The target is a VapC family toxin of a type II toxin-antitoxin system from Halobacteria.

Target sequence: MFLGPKFLFAFFNPNDELHGASRALAEFARSGDLPYRQFIVNEHALDEAATRLKKRALLRYAELLFKAVDESGLFRFERVPDEAFEQGRDRFIEWDGNDASFTDFVISSHMEELGVDHIATYDRHYQLFDVVTIPHIDLG

Starting antibody Fv, numbered sequentially along each chain: VH: EVQLVQSGAEVKKPGESLKISCKASGYTFTNYLIGWVRQMPGKGLEWMGIIDPENSDTRYSPSFQGQVTISADKSISTAYLQWSSLKASDTAMYYCARILWFLPSMDYWGQGTLVTVSS VL: DIQMTQSPSSLSASVGDRVTITCQASQDSIFEPNWYQQKPGKAPKLLIYDAKILQTGVPSRFSGSGSGTDFTLTISSLQPEDIATYYCQQADINYRWTFGQGTKVEIK

Predicted structure:
């Protein structure tokens, strides 16, 4: 399962109203009946989440995000391959009439490259892509 | 219905080997971590280490690294704690516990295994 | 590794008293600490996880508070069955976990 930048931000921000829900949802996804054993963070999701934490005067929690990616077995860090980046760029230009970010297009292309169809996110822009969003999965 | 049932009390001599067990039931064993905690007589709780039963990835507290072996057999939903050569200072109660991933806590505990090592 | 300094080491209080136990971490972590109760001769039991979330089946007189490095377990009205040793436990992401020294609670 991919972790979107807004999900990562909430997960690592104790002041976010979705902090507890993000932790619980990750737990359910990992320990429930869902087939996901890998929680994937790519460099674009990491960049956006860390930058937002710093801008909110939460630099210490950006440090904890990096520690989690570097030191824990909870996350699988993935660099974006050239193919996924180029496809994301091309689709960002071609698919007009939406507000999805360049990051969203690159993440969706990286998901496709890895054969991963589920993403933890609070970003409605992922409805644009052929992916399944959590919390929009039926968890019950 | 979640249960962790540990093997019975052990009385051993210094230098002997020992393997104690923790059998899980009432949940999917490979979906959770298993940890081990020592409690010496009259003392507090000490963290020993953790295992992921799916792939046997194991992490030890620095105080216990090289002192014990943590393992699991996922085919029988059982975790193990093992000594190659017991010392008198290994006399303690040993607990196993189930551990969550993103809400890391020990939510279910075994009943404990008392290990007594004396000459 | 993160050290947990728990205070007091023991206390004696009357039934109905408000009891407060504190725990200080040597540094912060993404995962906030847990609280365990151990009654004499029994295995520990999870009371509170993530500093303030009450475990299922735990009476509402127990509560947790705090953030960063300073955490508190409160028993709003001590009951005879609350005689136990209480432990805080930090759950750092590297699995080098530590317990506080414990607080033994007795009834006067």
């Amino acid at each position: 399962m991919f972790l979107g930048p807004k999900f990562l931000f909430a997960f690592f921000n104790p002041n976010d109203e979705l902090h507890g829900a993000s932790r619980a949802l990750a737990e359910f996804a990992r320990s429930g009946d869902l087939p996901y054993r890998q929680f994937i963070v790519n460099e674009h999701a990491l960049d956006e989440a860390a930058t937002r934490l710093k801008k909110r005067a939460l630099l210490r929690y950006a440090e904890l995000l990096f520690k989690a990616v570097d030191e824990s077995g909870l996350f699988r860090f993935e660099r974006v391959p050239d193919e996924a980046f180029e496809q994301g760029r091309d689709r960002f230009i071609e698919w007009d009439g939406n507000d999805a970010s360049f990051t969203d297009f690159v993440i969706s292309s990286h998901m496709e490259e890895l054969g991963v169809d589920h993403i933890a996110t609070y970003d409605r822009h992922y409805q644009l892509f052929d992916v399944v969003t959590i919390p929009h999965i039926d968890l019950g | 219905e979640v249960q962790l049932v540990q093997s019975g009390a052990e009385v051993k001599k210094p230098g002997e080997s020992l393997k104690i067990s923790c059998k899980a039931s009432g949940y999917t064993f490979t979906n959770y971590l298993i940890g081990w905690v020592r409690q010496m007589p009259g003392k507090g709780l000490e963290w020993m280490g953790i295992i992921d039963p799916e792939n046997s990835d194991t992490r030890y507290s620095p105080s216990f690294q090289g002192q014990v072996t943590i393992s699991a057999d996922k085919s029988i939903s059982t975790a193990y704690l093992q000594w190659s050569s017991l010392k008198a200072s290994d006399t303690a109660m040993y607990y196993c516990a189930r551990i969550l991933w993103f809400l890391p806590s020990m939510d279910y505990w075994g009943q404990g295994t008392l290990v007594t090592v004396s000459s | 590794d993160i050290q947990m300094t728990q205070s007091p080491s023991s206390l004696s209080a009357s039934v109905g008293d408000r009891v407060t136990i504190t725990c200080q971490a040597s540094q912060d972590s993404i995962f906030e600490p847990n609280w365990y109760q151990q009654k004499p001769g029994k295995a520990p039991k999870l009371l509170i996880y993530d500093a303030k979330i009450l475990q299922t089946g735990v009476p509402s007189r127990f509560s947790g508070s705090g953030s960063g490095t300073d955490f508190t377990l409160t028993i709003s009205s001590l009951q005879p069955e609350d005689i136990a040793t209480y432990y805080c436990q930090q759950a750092d992401i590297n699995y080098r976990w530590t317990f506080g020294q414990g607080t033994k609670v007795e009834i006067k």

All structures and changes in binding described here are computed predictions, not measurements.

## Mutant 1

Changing heavy-chain leucine 100 to glycine and tryptophan 101 to glutamine is likely a major setback. In the starting design, our first reference, these CDR-H3 residues rest on the target: Leu100 against Glu27, and Trp101 against Arg30 and Leu74. The mutant has no reliably modelled position on the target. Losing two nonpolar side chains may leave the loop too little surface to bury, although their effects cannot be separated.

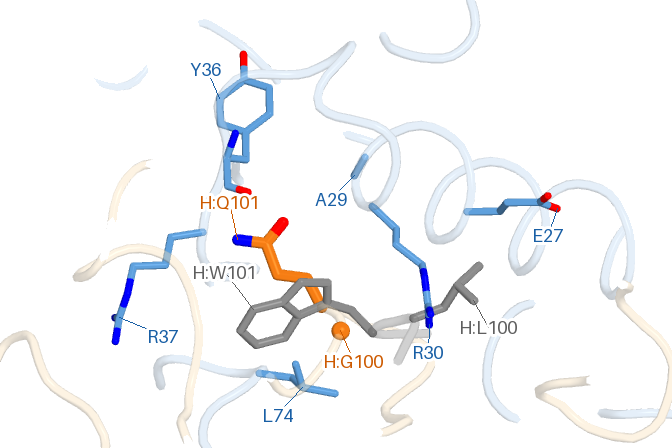
Heavy-chain leucine 100 to glycine and tryptophan 101 to glutamine near target Glu27, Arg30 and Leu74, with old side chains gray, new ones orange and target residues blue. Here and below, any dashes link polar atoms that lie close in one sampled model; the description keeps to bonds found in a majority of the models.

## Mutant 2

Here heavy-chain leucine 100 to glycine, with light-chain isoleucine 53 to tyrosine, tyrosine 95 to phenylalanine and tryptophan 97 to isoleucine, raises predicted binding greatly. In CDR-L2, Ile53 had no stable contact, whereas Tyr53 lies against target Gly20 and hydrogen-bonds to its backbone. Glycine leaves its backbone exposed, which suits a flat ring bearing a hydroxyl. In CDR-L3, Phe95 settles against target Leu74, which the more polar tyrosine only grazed. Light-chain position 97 makes no lasting contact either way.

Heavy-chain Gly100 gives up most of its contact with target Glu27, and light-chain Asp92 loses a salt bridge to target Lys67, so neither interaction seems essential. No single change can be credited, and all four pass into the new reference.

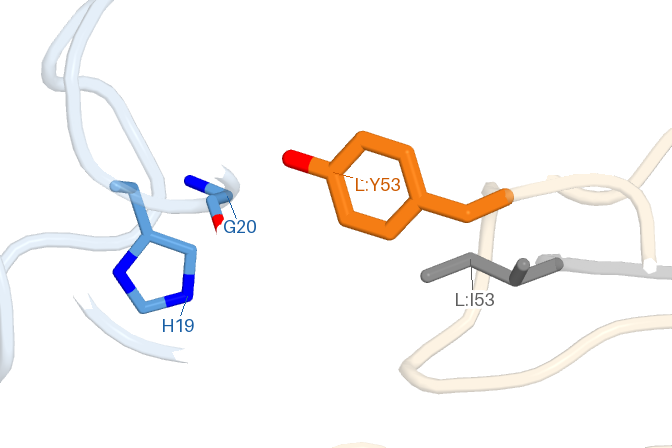
Light-chain isoleucine 53 to tyrosine beside target His19 and Gly20.

## Mutant 3

The variant with light-chain aspartate 28 to valine, serine 29 to tryptophan, isoleucine 30 to valine and phenylalanine 31 to glutamate is likely to bind far less avidly than the reference. In this stretch of CDR-L1, Asp28 paired with target Arg60, Ser29 brushed Leu64, Ile30 contacted Phe12, Leu64 and Ala68, and Phe31 lay on Leu74. No dependable complex emerges. A charge beside the nonpolar Leu74, or a bulky ring in place of serine, could be responsible. The reference is kept.

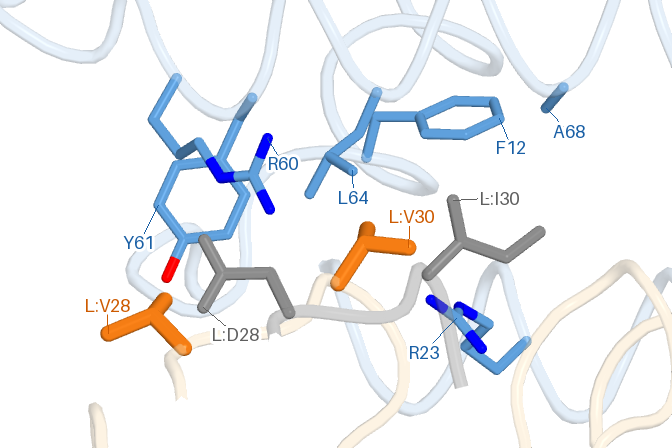
Light-chain aspartate 28 to valine and isoleucine 30 to valine near target Phe12, Arg60 and Leu64.

## Mutant 4

When light-chain aspartate 28 to leucine and isoleucine 30 to valine are introduced, the predicted complex is tighter. Leu28 gives up the salt bridge to target Arg60 but packs against Arg60, Tyr61 and Leu64. An exposed salt bridge is often worth little, and covering this largely hydrocarbon surface may be worth more. The shorter Val30 loses target Ala68 but keeps Phe12, Leu64 and a backbone hydrogen bond to Arg23.

Elsewhere, the backbone of light-chain Gly68 gains a hydrogen bond to target Tyr61, and light-chain Ile93 gains contact with Leu74. Both changes are carried forward in the new reference. Val30 is evidently acceptable, so it was probably not the main problem in mutant 3.

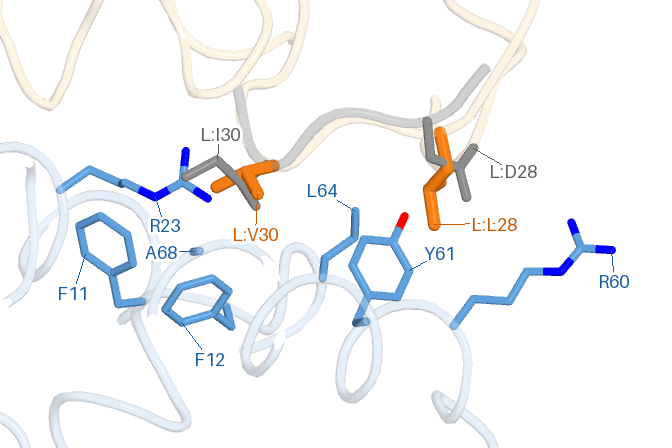
Light-chain aspartate 28 to leucine and isoleucine 30 to valine near target Phe12, Arg60, Tyr61 and Leu64.

## Mutant 5

Combining heavy-chain tyrosine 32 to serine and tryptophan 101 to glutamine with light-chain leucine 28 to aspartate and phenylalanine 95 to arginine is likely a large step backward. Ser32 scarcely reaches target Ser31, where tyrosine packed. Gln101 and Arg95 both lose target Leu74, and Asp28 recovers its salt bridge to Arg60 but loses Tyr61 and Leu64. New salt bridges from heavy-chain Asp52 to target Arg30 and Arg37 apparently cannot offset so much lost packing. The reference stands.

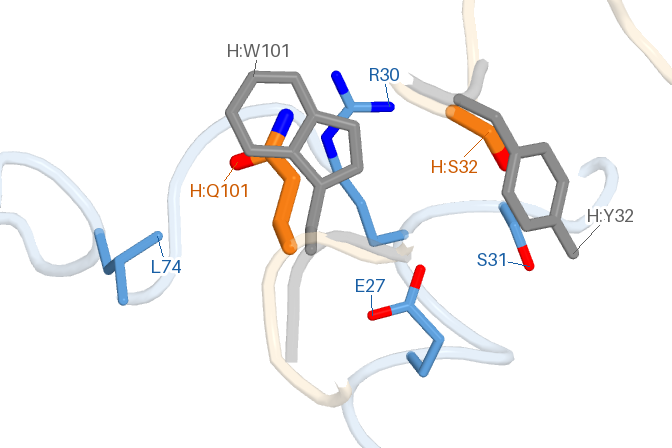
Heavy-chain tyrosine 32 to serine and tryptophan 101 to glutamine near target Glu27, Arg30, Ser31 and Leu74.

## Mutant 6

Here heavy-chain asparagine 31 to phenylalanine, together with phenylalanine 102 to tyrosine, lowers predicted binding. In CDR-H1, the Asn31 side chain hydrogen-bonded to target Asp33, Arg37 and the backbone of Ser31, which a phenyl ring cannot do. In CDR-H3, Phe102 occupied a pocket formed by target Phe11, Ala26, Glu27, Arg30, Phe39, Leu74 and Phe75. Tyr102 gains a hydrogen bond to the Leu74 backbone but loses Phe75, and burying its hydroxyl may be costly. Either change could explain the decline, and neither is kept.

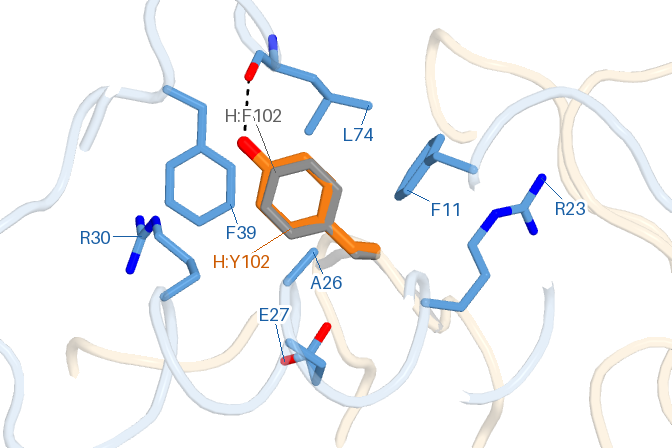
Heavy-chain phenylalanine 102 to tyrosine among target Phe11, Ala26, Phe39 and Leu74.

## Mutant 7

The variant with heavy-chain asparagine 31 to valine and phenylalanine 102 to isoleucine, plus light-chain serine 29 to histidine and glutamate 32 to leucine, is likely to bind much less avidly than the reference. Its placement on the target is uncertain, so only the old contacts offer clues. Valine cannot reproduce the side-chain hydrogen bonds of Asn31, and isoleucine may fill the Phe102 pocket poorly. Leucine cannot replace the hydrogen bond from Glu32 to target His19 or its salt bridge to Arg23. Ser29 had little contact to lose. The reference is unchanged.

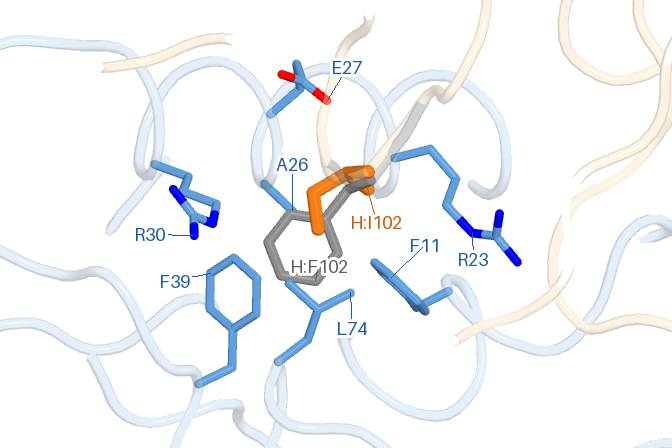
Heavy-chain phenylalanine 102 to isoleucine near target Phe11, Ala26, Phe39 and Leu74.

## Mutant 8

When light-chain valine 30 to proline, phenylalanine 31 to isoleucine, aspartate 50 to tyrosine and tyrosine 53 to methionine are introduced, the complex is predicted to be far weaker. No convincing arrangement is found. Proline may distort the backbone through which Val30 bonded to target Arg23, while Phe31 had only slight contacts. In CDR-L2, the changes remove the carboxylate that engaged target His19 and Arg23 and the tyrosine that bonded to Gly20. Any of these may contribute, and none is retained.

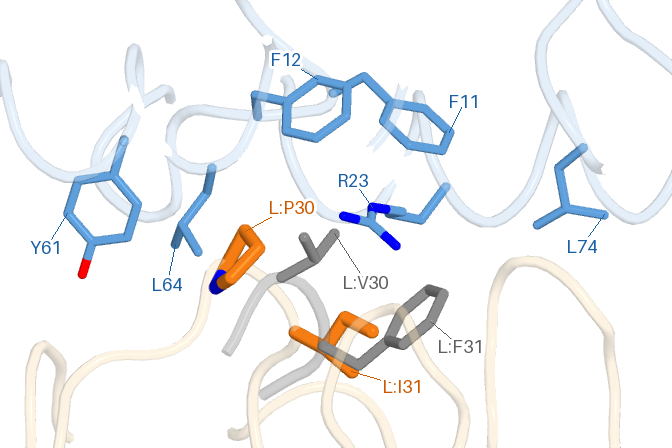
Light-chain valine 30 to proline and phenylalanine 31 to isoleucine near target Phe12, Arg23, Leu64 and Leu74.

## Mutant 9

Changing heavy-chain tyrosine 32 to arginine and light-chain aspartate 50 to glutamate is likely a wash. Arg32 still packs on target Ser31, and adds a hydrogen bond to it and a salt bridge to Glu27. The longer Glu50 keeps the salt bridge to target Arg23 but loses His19, and heavy-chain Asn31 loses a backbone hydrogen bond to Ser31. The gains and losses may cancel, or each may be small. The reference stays.

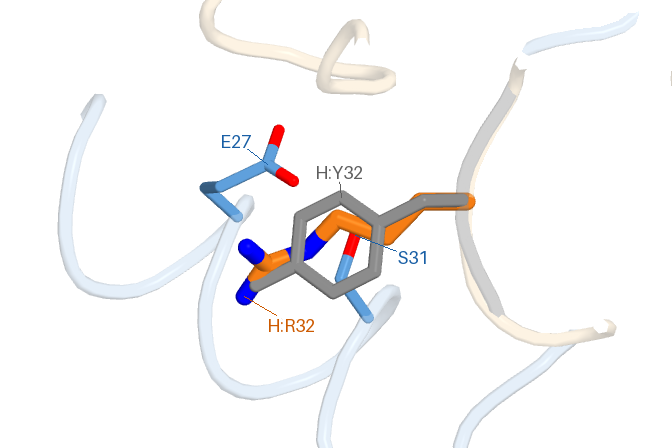
Heavy-chain tyrosine 32 to arginine beside target Glu27 and Ser31.

## Mutant 10

Here heavy-chain tyrosine 32 to threonine and glycine 100 to leucine, with light-chain leucine 28 to isoleucine and tyrosine 53 to arginine, reduce the expected binding. Thr32 only skims target Ser31, and Arg53 stays against Gly20 without the hydrogen bond. Ile28 touches the same residues as leucine, but the bonds from light-chain Gly68 to target Tyr61 and from light-chain Lys52 to the target Pro14 backbone disappear. Leu100 restores packing on target Glu27, which seems insufficient compensation. The mutant is set aside.

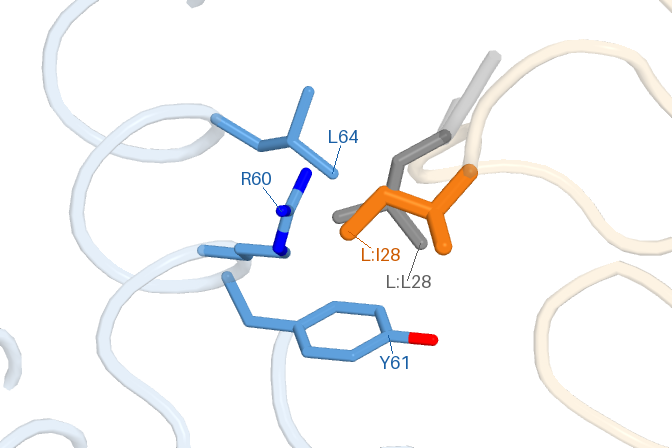
Light-chain leucine 28 to isoleucine against target Arg60, Tyr61 and Leu64.

## Mutant 11

The variant with heavy-chain glycine 100 to leucine, tryptophan 101 to glutamine and leucine 103 to isoleucine, plus light-chain isoleucine 93 to valine, is likely to bind far less avidly than the reference. Leu100 regains target Glu27, and Gln101 keeps tryptophan's partners while adding a hydrogen bond to Arg30. However, Ile103 loses both packing and a backbone hydrogen bond with Glu27, and heavy-chain Phe102 loses target Phe75, suggesting that CDR-H3 sits less well. The smaller Val93 bonds to target Ser72 through its backbone but loses Ala68 and Leu74.

The reference remains. All three mutants carrying Gln101 fare very poorly, although that change is never tested alone.

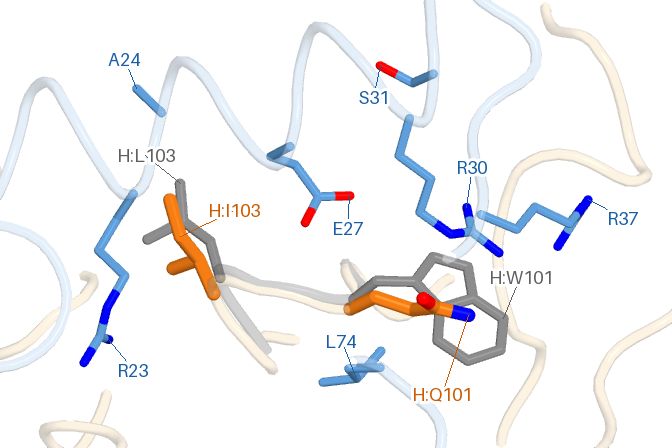
Heavy-chain tryptophan 101 to glutamine and leucine 103 to isoleucine near target Arg23, Glu27, Arg30 and Leu74.

## Mutant 12

When heavy-chain asparagine 31 to tyrosine and light-chain leucine 28 to isoleucine are introduced, the modelled complex is much weaker. Tyr31 leans on target Ser31 and Arg37 but makes none of asparagine's hydrogen bonds, and heavy-chain Tyr32 adds a bond to Ser31. Ile28 again keeps leucine's partners. The lost polar network is the likelier cause, consistent with mutants 6 and 7, though a cost from isoleucine's different shape cannot be excluded. Neither change is adopted.

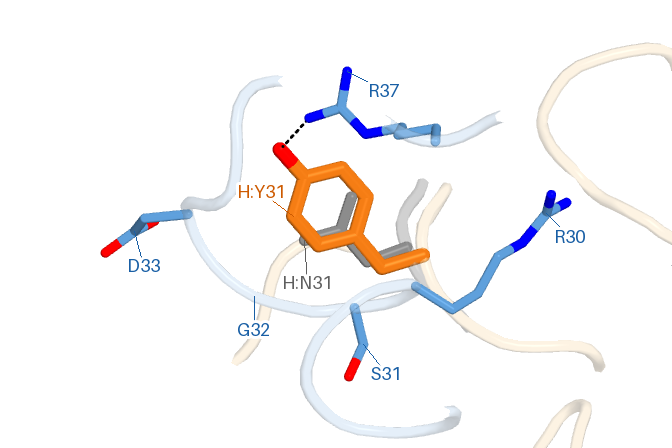
Heavy-chain asparagine 31 to tyrosine near target Ser31, Asp33 and Arg37.

## Mutant 13

Changing heavy-chain leucine 103 to valine and light-chain phenylalanine 31 to methionine is likely a setback. Val103 keeps target Arg23 and the backbone hydrogen bond to Glu27, but no longer packs against Glu27. Met31, like phenylalanine, only brushes target Arg23 and Leu74. Elsewhere, heavy-chain Glu54 gains a salt bridge to target Arg37 and heavy-chain Asn31 loses a backbone bond to Ser31. Since isoleucine at 103 also loses Glu27 packing, side chains that branch next to the backbone may lack the reach needed here. The reference holds.

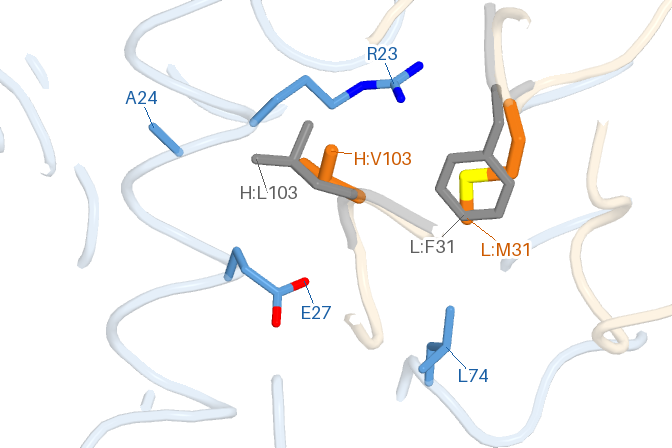
Heavy-chain leucine 103 to valine and light-chain phenylalanine 31 to methionine near target Arg23, Glu27 and Leu74.

## Mutant 14

Here heavy-chain glycine 100 to alanine, with light-chain leucine 28 to phenylalanine, aspartate 50 to leucine and isoleucine 93 to valine, sharply lowers predicted binding. The mutant cannot be placed with confidence. Leu50 removes a charge partner for target Arg23, and Val93 shortens a side chain that spanned target Ala68, Ser72 and Leu74. Phe28 might fit poorly against target Arg60, Tyr61 and Leu64, while Gly100 had hardly any contact. The cause is unresolved, and the reference is kept.

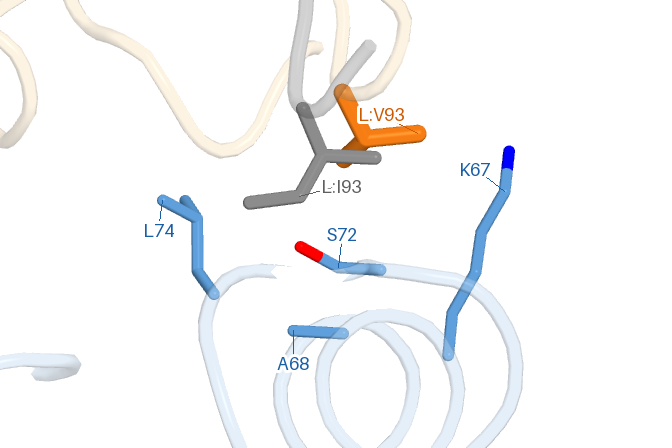
Light-chain isoleucine 93 to valine, laid onto the reference pose near target Ala68, Ser72 and Leu74.

## What the predictions favor

The best design is mutant 4, which has a confidently modelled interface and is predicted to bind far better than the start. It carries heavy-chain Gly100 and light-chain Leu28, Val30, Tyr53, Phe95 and Ile97.

Final sequence: VH: EVQLVQSGAEVKKPGESLKISCKASGYTFTNYLIGWVRQMPGKGLEWMGIIDPENSDTRYSPSFQGQVTISADKSISTAYLQWSSLKASDTAMYYCARIGWFLPSMDYWGQGTLVTVSS VL: DIQMTQSPSSLSASVGDRVTITCQASQLSVFEPNWYQQKPGKAPKLLIYDAKYLQTGVPSRFSGSGSGTDFTLTISSLQPEDIATYYCQQADINFRITFGQGTKVEIK

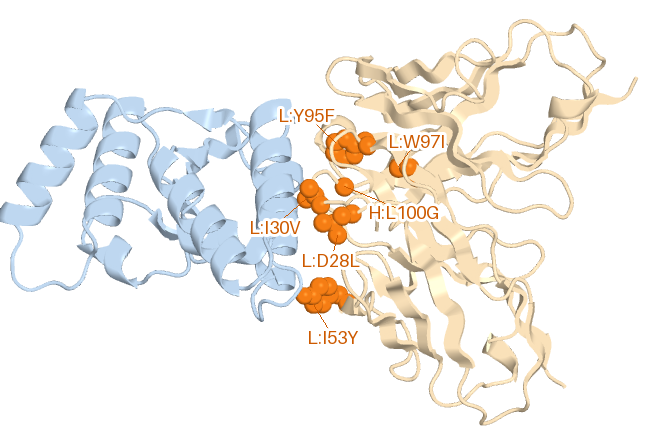
The final complex, with the target pale blue, the antibody pale orange and side chains that differ from the start as orange spheres.

The predictions favor a nonpolar core: heavy-chain Phe102 in the pocket lined by target Phe11, Phe39, Leu74 and Phe75, flanked by Trp101 and Leu103, with their backbones hydrogen-bonded to target Glu27. Heavy-chain position 100 needs no side chain. Light-chain Ile93 and Phe95 help cover target Leu74, while the aliphatic Leu28 and Val30 cover the patch around target Phe12, Tyr61 and Leu64.

Around this core, the predictions favor specific polar partners: heavy-chain Asn31 for target Ser31, Asp33 and Arg37, acidic residues at light-chain 32 and 50 for target His19 and Arg23, and light-chain Tyr53 for Gly20. At heavy-chain 32, a side chain long enough to lie on target Ser31, such as tyrosine or arginine, appears suitable.

Although the changes were tested only in combination, the predictions argue against replacing heavy-chain Asn31 with a hydrophobic or aromatic residue, altering heavy-chain 101 to 103, removing the acids facing target Arg23, or trading nonpolar packing for exposed salt bridges.